A nanobody against a Leptospira anti-sigma factor antagonist

The target was an anti-sigma factor antagonist from Leptospira: MLIRSEIRENHIVLTVLEDILMDNSRDFHSEFEESMKTGNPEIISFFLGKVKFIDSSGIGIIIKVRNQVREKNGIVNIFGLNKSLNSVFRLSGLDKIVNLYTSEEFLSKYPIFQEFVDQNSK

The starting nanobody, numbered sequentially rather than by an antibody scheme, was: QVQLVESGGGVVQPGRSLRLSCAASGFSVRDNAIGWYRQAPGKQRELVASIATFEGFINYADSVKGRFTISRDNSKNTMYLQMNSLKPEDTAVYYCATVLVGRGVIQLYWGQGTQVTVSS

The two are predicted to dock like this:
């Protein structure tokens, strides 16, 4: 199990439980697609607070997911990155392709997930 | 072996210019994201300017827009930061950095830093 989902209204939060690497990128994408069958969400937010590392396959899957979601006029957010991975995303330009938030910024925009953020921000 | 070596720092008066250089080896500045970060005393390191891998976006911190210009010379495998209209708040250690793609996990690589001091 690579993804745990929580949905509220039209917004799904996907907790990524492992690093996103070449060895698991197909399974990650398959679990994402399965998560999207429920509730037809328009806002997809990945919580990466447990992710320490990502490789080029992981980056590619994020871009593929973002393109899939945009085809349906949806929004992709990422939040909870550690400082190192946040710097990777910002320097590589991924922050221009997906919406990148701290957990505090995410909560400010989506207060319906207050309990989720409180339980996972520590 | 990845190496980034900064140069061009120094002490200058407000309103003057400096050009920082970062000589790269072990990777190509053409093919990888490159950037300049700075760290002022007692503050966290912050991104100042970058040329991204994806779509080639050039990004500047709001505090330096219009004053600083990032560039690269692919033939010399070197990146530059032209810093015009320098202010005392630009005082920091400046680091060049890269993100390498396609070689295992993706991580930042840092230079050793070069000091820029802007004082009256």
């Amino acid at each position: 199990m690579l993804i745990r989902s929580e949905i509220r209204e039209n917004h799904i939060v996907l907790t990524v439980l492992e690093d996103i690497l070449m060895d698991n990128s197909r399974d990650f994408h398959s679990e994402f697609e399965e998560s999207m069958k429920t509730g037809n969400p328009e806002i997809i937010s990945f919580f990466l607070g447990k992710v320490k590392f990502i490789d080029s396959s992981g980056i590619g899957i994020i871009i593929k997911v973002r393109n899939q979601v945009r085809e349906k006029n949806g929004i992709v957010n990422i939040f909870g990155l550690n400082k190192s991975l946040n710097s990777v995303f910002r320097l590589s330009g991924l922050d221009k392709i997906v919406n990148l938030y701290t957990s505090e910024e995410f909560l400010s925009k989506y207060p319906i997930f207050q309990e989720f953020v409180d339980q996972n921000s520590k | 072996q990845v190496q980034l070596v900064e140069s061009g720092g120094g002490v200058v008066q407000p309103g003057r210019s400096l050009r920082l250089s970062c000589a790269a080896s072990g990777f190509s500045v053409r093919d990888n994201a490159i950037g300049w970060y700075r760290q002022a005393p007692g503050k966290q390191r912050e991104l100042v300017a970058s040329i991204a891998t994806f779509e080639g976006f050039i990004n500047y911190a709001d505090s330096v827009k219009g004053r600083f210009t990032i560039s690269r010379d692919n033939s010399k495998n070197t990146m530059y930061l032209q810093m015009n209209s320098l202010k005392p708040e630009d005082t920091a250690v400046y680091y060049c950095a890269t993100v390498l793609v396609g070689r295992g996990v993706i991580q930042l690589y840092w230079g050793q830093g070069t000091q820029v001091t802007v004082s009256s």

Every verdict on binding came from a predicted interface, so structures and outcomes alike were computed, not measured.

The first candidate carried I51A in CDR2, where the binder's Ile51 made no consistent contact with the target. With this mutation, predicted affinity fell, and the starting design remained the current lead. The variant could not be placed reliably on the target. Ile51 may have supported the loop from within the nanobody, a job for which alanine would be too small.

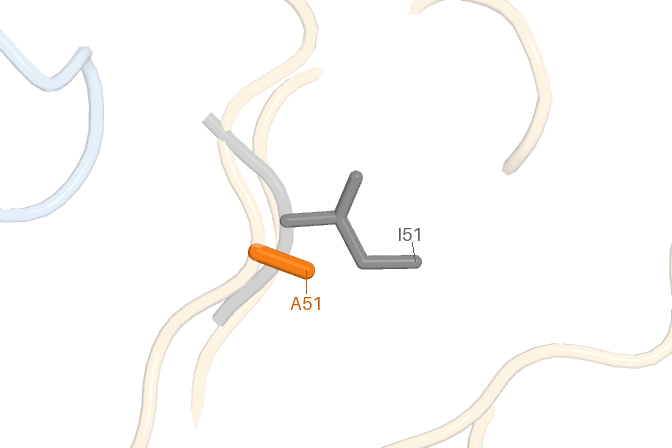
The I51A site has no target residue near enough to draw; close-ups show the old side chain in gray, the new one in orange and any target residues in blue. Throughout, dashed lines are the polar contacts of just the one model drawn; a bond that most other predictions lack is treated as absent in the text.

G102A added a methyl group to a CDR3 glycine that grazed the target's Ser56. It yielded a looser binder in the prediction and was set aside. No dependable bound arrangement emerged. Glycine fits tight spaces and permits backbone angles that other residues disfavor, and either property might have mattered here.

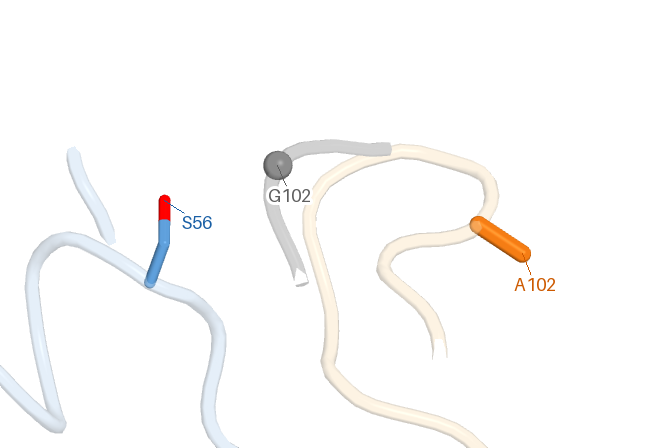
G102A is overlaid on the earlier design's pose, beside target Ser56.

G102Q put a longer, polar side chain at the same spot near the target's Ser56. Carrying it, the nanobody was predicted to bind more weakly than the current lead. Its placement was again uncertain. Since both a small and a long side chain fared worse, the position probably needed glycine itself.

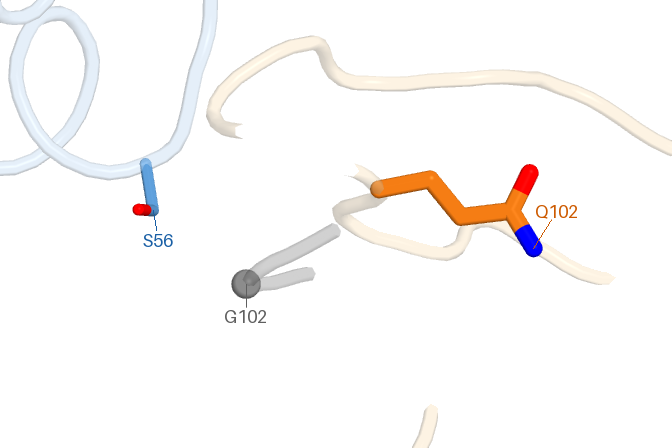
G102Q is overlaid on the earlier design's pose, with target Ser56 drawn.

I106L altered a CDR3 residue that formed a backbone-to-backbone hydrogen bond with the target's Ile54 and rested against Asp55, Ile59 and Val88. The computed outcome was an improvement, and this candidate became the current lead. Leu106 kept those contacts and also packed against Ile54, suggesting that a branch farther from the backbone fitted this largely hydrophobic site better. Elsewhere, the binder's Thr53 moved its backbone hydrogen bond from target Ser92 to Leu91, its Leu108 reached target Ser84, and its Phe54 stopped packing against target Ile59 and Ser92.

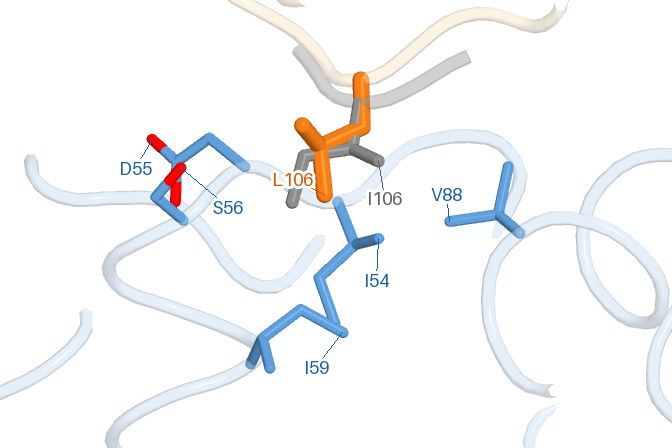
I106L is shown among target Ile54, Asp55, Ser56, Ile59 and Val88.

A52T enlarged a CDR2 alanine that lightly brushed the target from Arg90 to Gly93. Adopting it would have meant a predicted loss of binding, so alanine stayed. The modelled complex was too uncertain to assign new contacts. Threonine branches close to the backbone and may have crowded this stretch of the target or the nanobody's own loop.

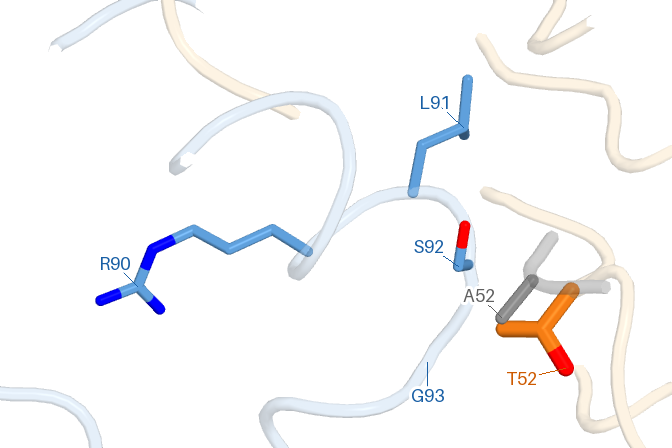
A52T is shown beside target Arg90, Leu91, Ser92 and Gly93.

E55L replaced a CDR2 glutamate that had no stable partner on the target. With this mutation, predicted affinity stayed about where it was, and Glu55 was retained. Leu55 lay against the target's Ile63, Gly93 and Leu94, while the binder's Ala52 and Leu108 gained packing with target Ser92 and Val88, respectively. However, the binder's Tyr37 lost its contact with target Leu91, and its Thr53 and Phe54 lost backbone hydrogen bonds to target Leu91 and Ser92. The gains and losses apparently cancelled.

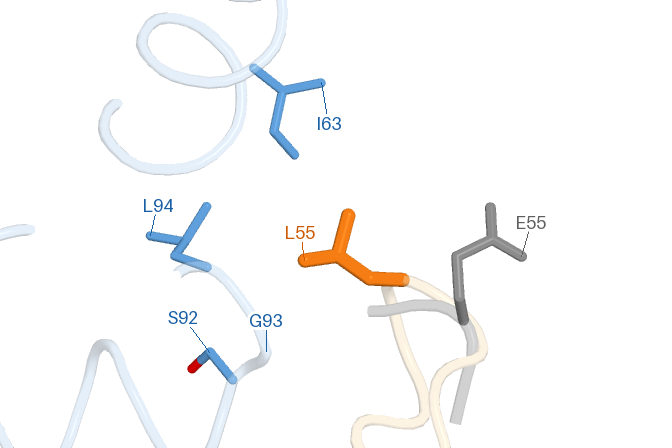
E55L is shown with target Ile63, Ser92, Gly93 and Leu94.

F57Q removed a CDR2 aromatic ring that lay against the target's Lys96 and Ile97. It yielded a looser predicted binder than the current lead. No trustworthy pose was found. A polar amide was probably a poor substitute against isoleucine and the hydrocarbon portion of lysine.

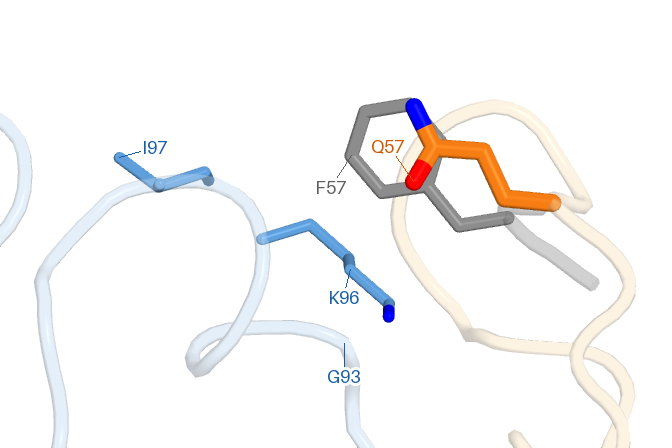
F57Q is shown near target Gly93, Lys96 and Ile97.

F57L offered the same two target residues a smaller side chain that was still hydrophobic. Carrying it, the nanobody was expected to be a weaker binder, and Phe57 stayed. This variant also lacked a convincing placement. Hydrophobicity alone seemed insufficient, which pointed to a role for the ring's size or flat shape.

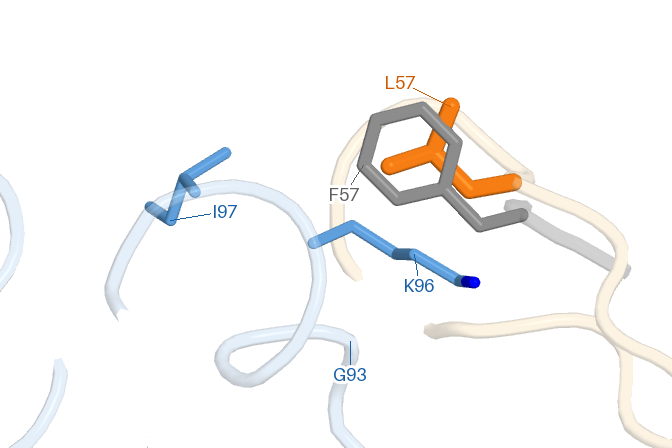
F57L is shown near target Gly93, Lys96 and Ile97.

V101T exchanged a methyl for a hydroxyl on a CDR3 valine that only skimmed the target's Ser56. The outcome for modelled binding was a large improvement, and the mutation joined I106L in the current lead. Thr101 touched Ser56 just as lightly, so the contacts did not explain the gain. A polar group of similar shape may have suited the solvent or the loop's conformation better.

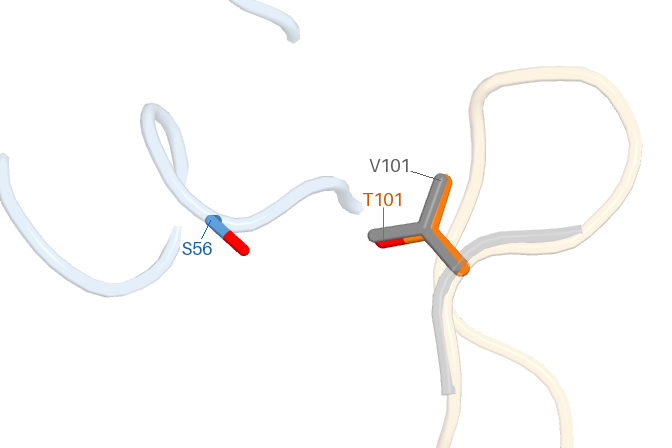
V101T is shown next to target Ser56.

L108V shortened a CDR3 leucine that leaned on the target's Ser84 and Ser87. Taking it on improved predicted binding, and it was carried forward. Val108 gave up Ser84, kept Ser87 and added Val88 and Leu91, while the binder's Asn59 gained a hydrogen bond to target Asp95. The compact side chain probably sat better against the hydrophobic face of this target helix.

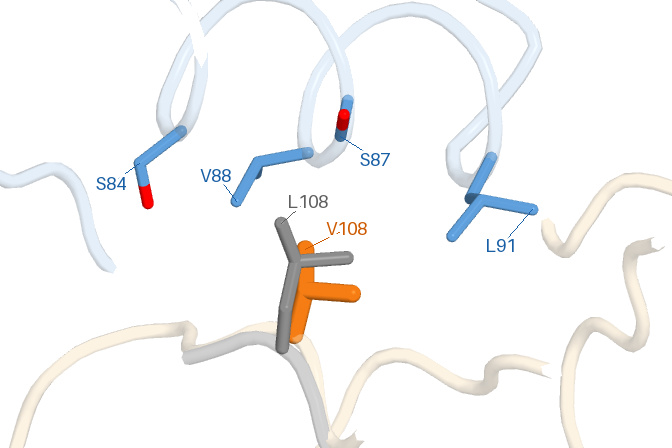
L108V is shown with target Ser84, Ser87, Val88 and Leu91.

L106G removed the side chain of the binder's Leu106, which contacted target Ile54, Asp55, Ile59 and Val88 and shared a backbone hydrogen bond with Ile54. With this mutation, predicted affinity fell sharply below that of the current lead. The nanobody no longer had a well-defined position on the target. Glycine presumably left the hydrophobic site empty and loosened the backbone that had paired with Ile54.

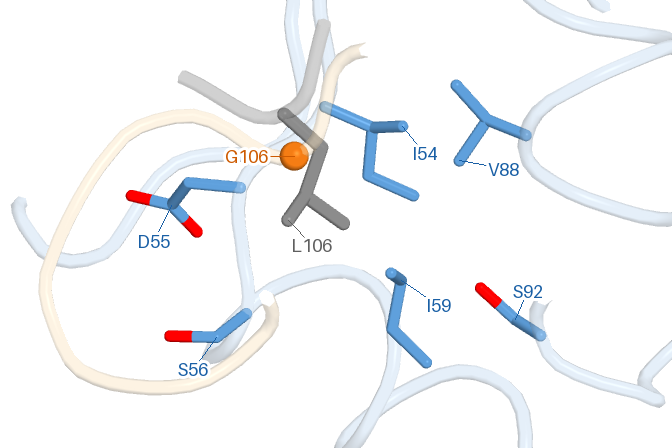
L106G is shown among target Ile54, Asp55, Ser56, Ile59, Val88 and Ser92.

F54N changed a CDR2 phenylalanine that packed against the target's Ile63 and Ile97 and made a backbone hydrogen bond with Ser92. It yielded a looser binder in the model and was not kept. Asn54 merely grazed Ser92. The binder's Phe57 also lost target Ile97, and its Asn59 lost the bond to target Asp95, suggesting that the ring had both covered a hydrophobic patch and positioned its neighbors.

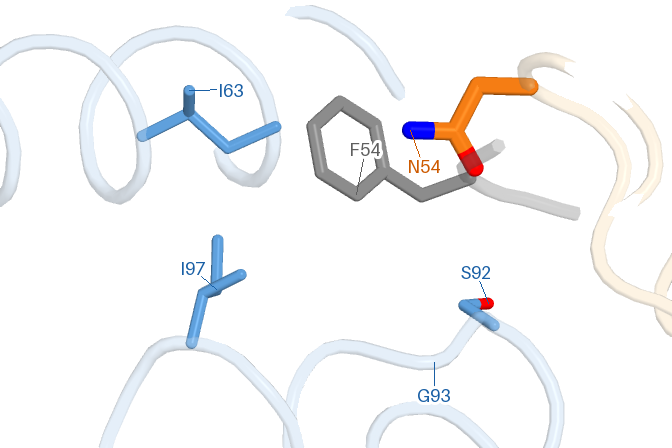
F54N is shown with target Ile63, Ser92, Gly93 and Ile97.

A97G took the methyl group from an alanine at the base of CDR3, in marginal contact with the target's Leu91. Carrying it, the nanobody was predicted to bind far more weakly than the current lead. Gly97 had no persistent target contact, and the binder's framework Leu47 lost its packing against target Arg90. These small changes hardly explained so large an effect; the alanine may have braced the loop.

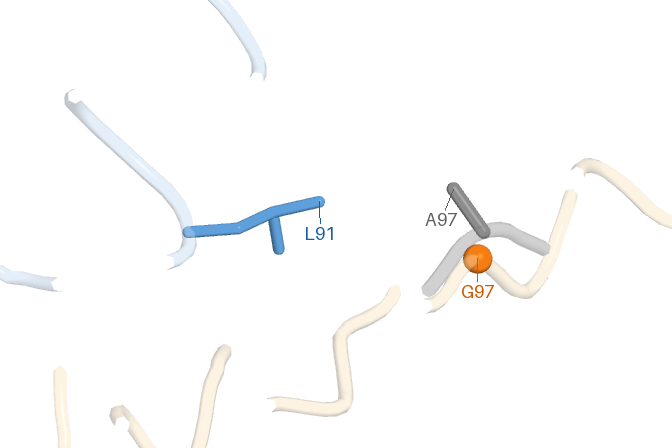
A97G is shown beside target Leu91.

F57I put a branched aliphatic side chain in place of the ring that met the target's Lys96 and Ile97. The computed outcome was a loss, leaving the current lead unchanged. Ile57 reached Lys96 but not Ile97. Together with the glutamine and leucine results, this suggested that phenylalanine was better shaped to span both residues.

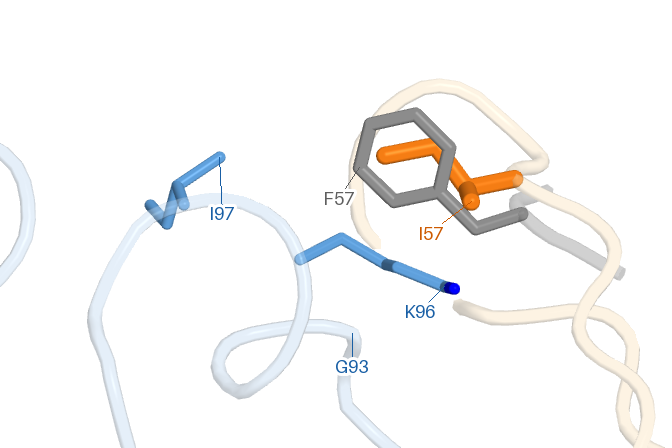
F57I is shown near target Gly93, Lys96 and Ile97.

T53Y enlarged a CDR2 threonine that rested on the target's Ser92 and hydrogen-bonded to the backbone of Leu91 through both its own backbone and its side chain. Adopting it would have brought a large loss of predicted binding, so threonine stayed. Tyr53 only brushed Leu91 and Ser92. The binder's Phe54 and Phe57 both lost target Ile97, and its Leu47 lost target Arg90. The bulky ring probably pushed CDR2 out of position.

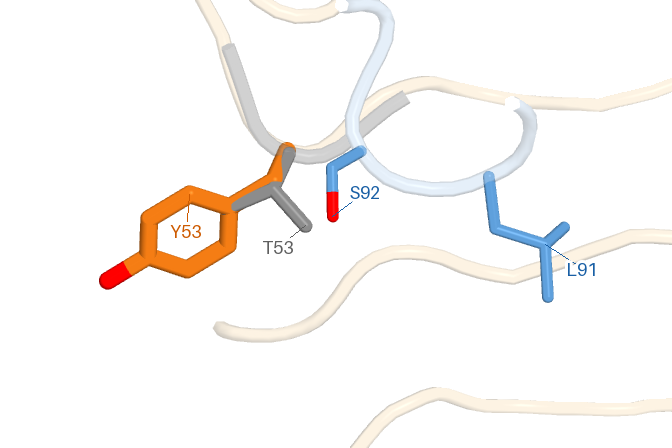
T53Y is shown beside target Leu91 and Ser92.

V105Y placed an aromatic ring in CDR3 where valine packed against Phe53, in a loop of the target. With this mutation, predicted affinity was essentially unchanged, and Val105 was retained. Tyr105 packed against the same residue and found no additional partner, suggesting that the site had room for extra bulk but little use for it.

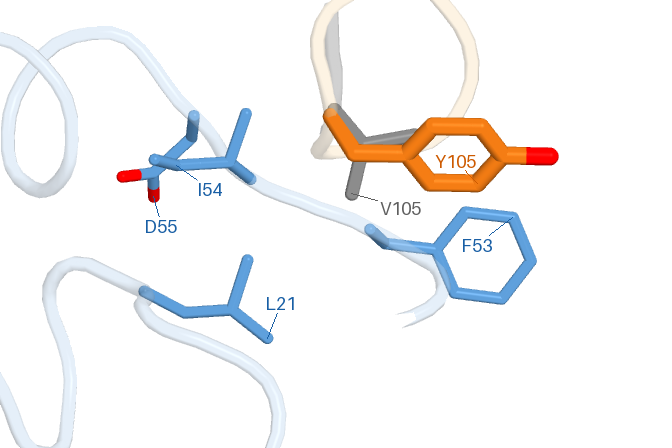
V105Y is shown with target Leu21, Phe53, Ile54 and Asp55.

The best design overall combined I106L, V101T and L108V and was predicted to bind far better than the start, with a confidently modelled interface: QVQLVESGGGVVQPGRSLRLSCAASGFSVRDNAIGWYRQAPGKQRELVASIATFEGFINYADSVKGRFTISRDNSKNTMYLQMNSLKPEDTAVYYCATVLTGRGVLQVYWGQGTQVTVSS

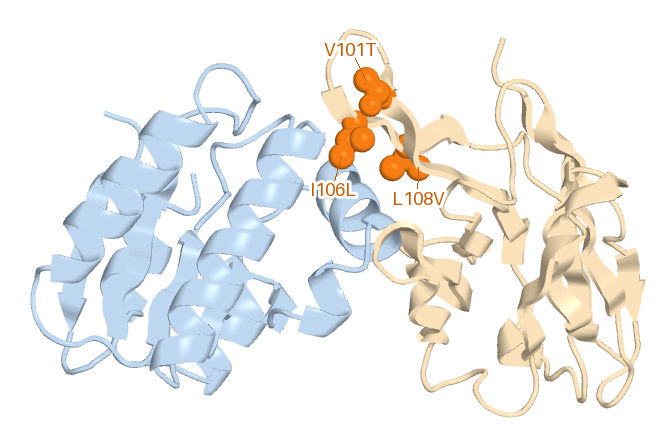
The whole final complex is shown with the target in pale blue, the binder in pale orange and the side chains changed by V101T, I106L and L108V as orange spheres.

The predictions favored a binder that combined closely fitted hydrophobic side chains with backbone hydrogen bonds. In CDR3, that meant leucine at 106, paired with the backbone of target Ile54 and packed against Ile59 and Val88, and a compact valine at 108 against target Val88 and Leu91. The binder's Ala33, Tyr37 and Val99 also gathered around Leu91, although they were never varied. Threonine was strongly preferred to valine at 101 despite little direct contact, whereas 105 accepted valine or tyrosine.

In CDR2, the predictions favored a small hydrogen-bonding threonine at 53 against the backbone of target Leu91, and phenylalanines at 54 and 57 to cover target Ile63, Lys96 and Ile97. They disfavored replacing those rings with the smaller or polar residues tried, adding bulk at binder positions 52, 53 or 102, and trimming the binder's Ile51, Ala97 or Leu106. Extra hydrophobic contact at 55 offered no predicted advantage when it came with the loss of neighboring backbone hydrogen bonds.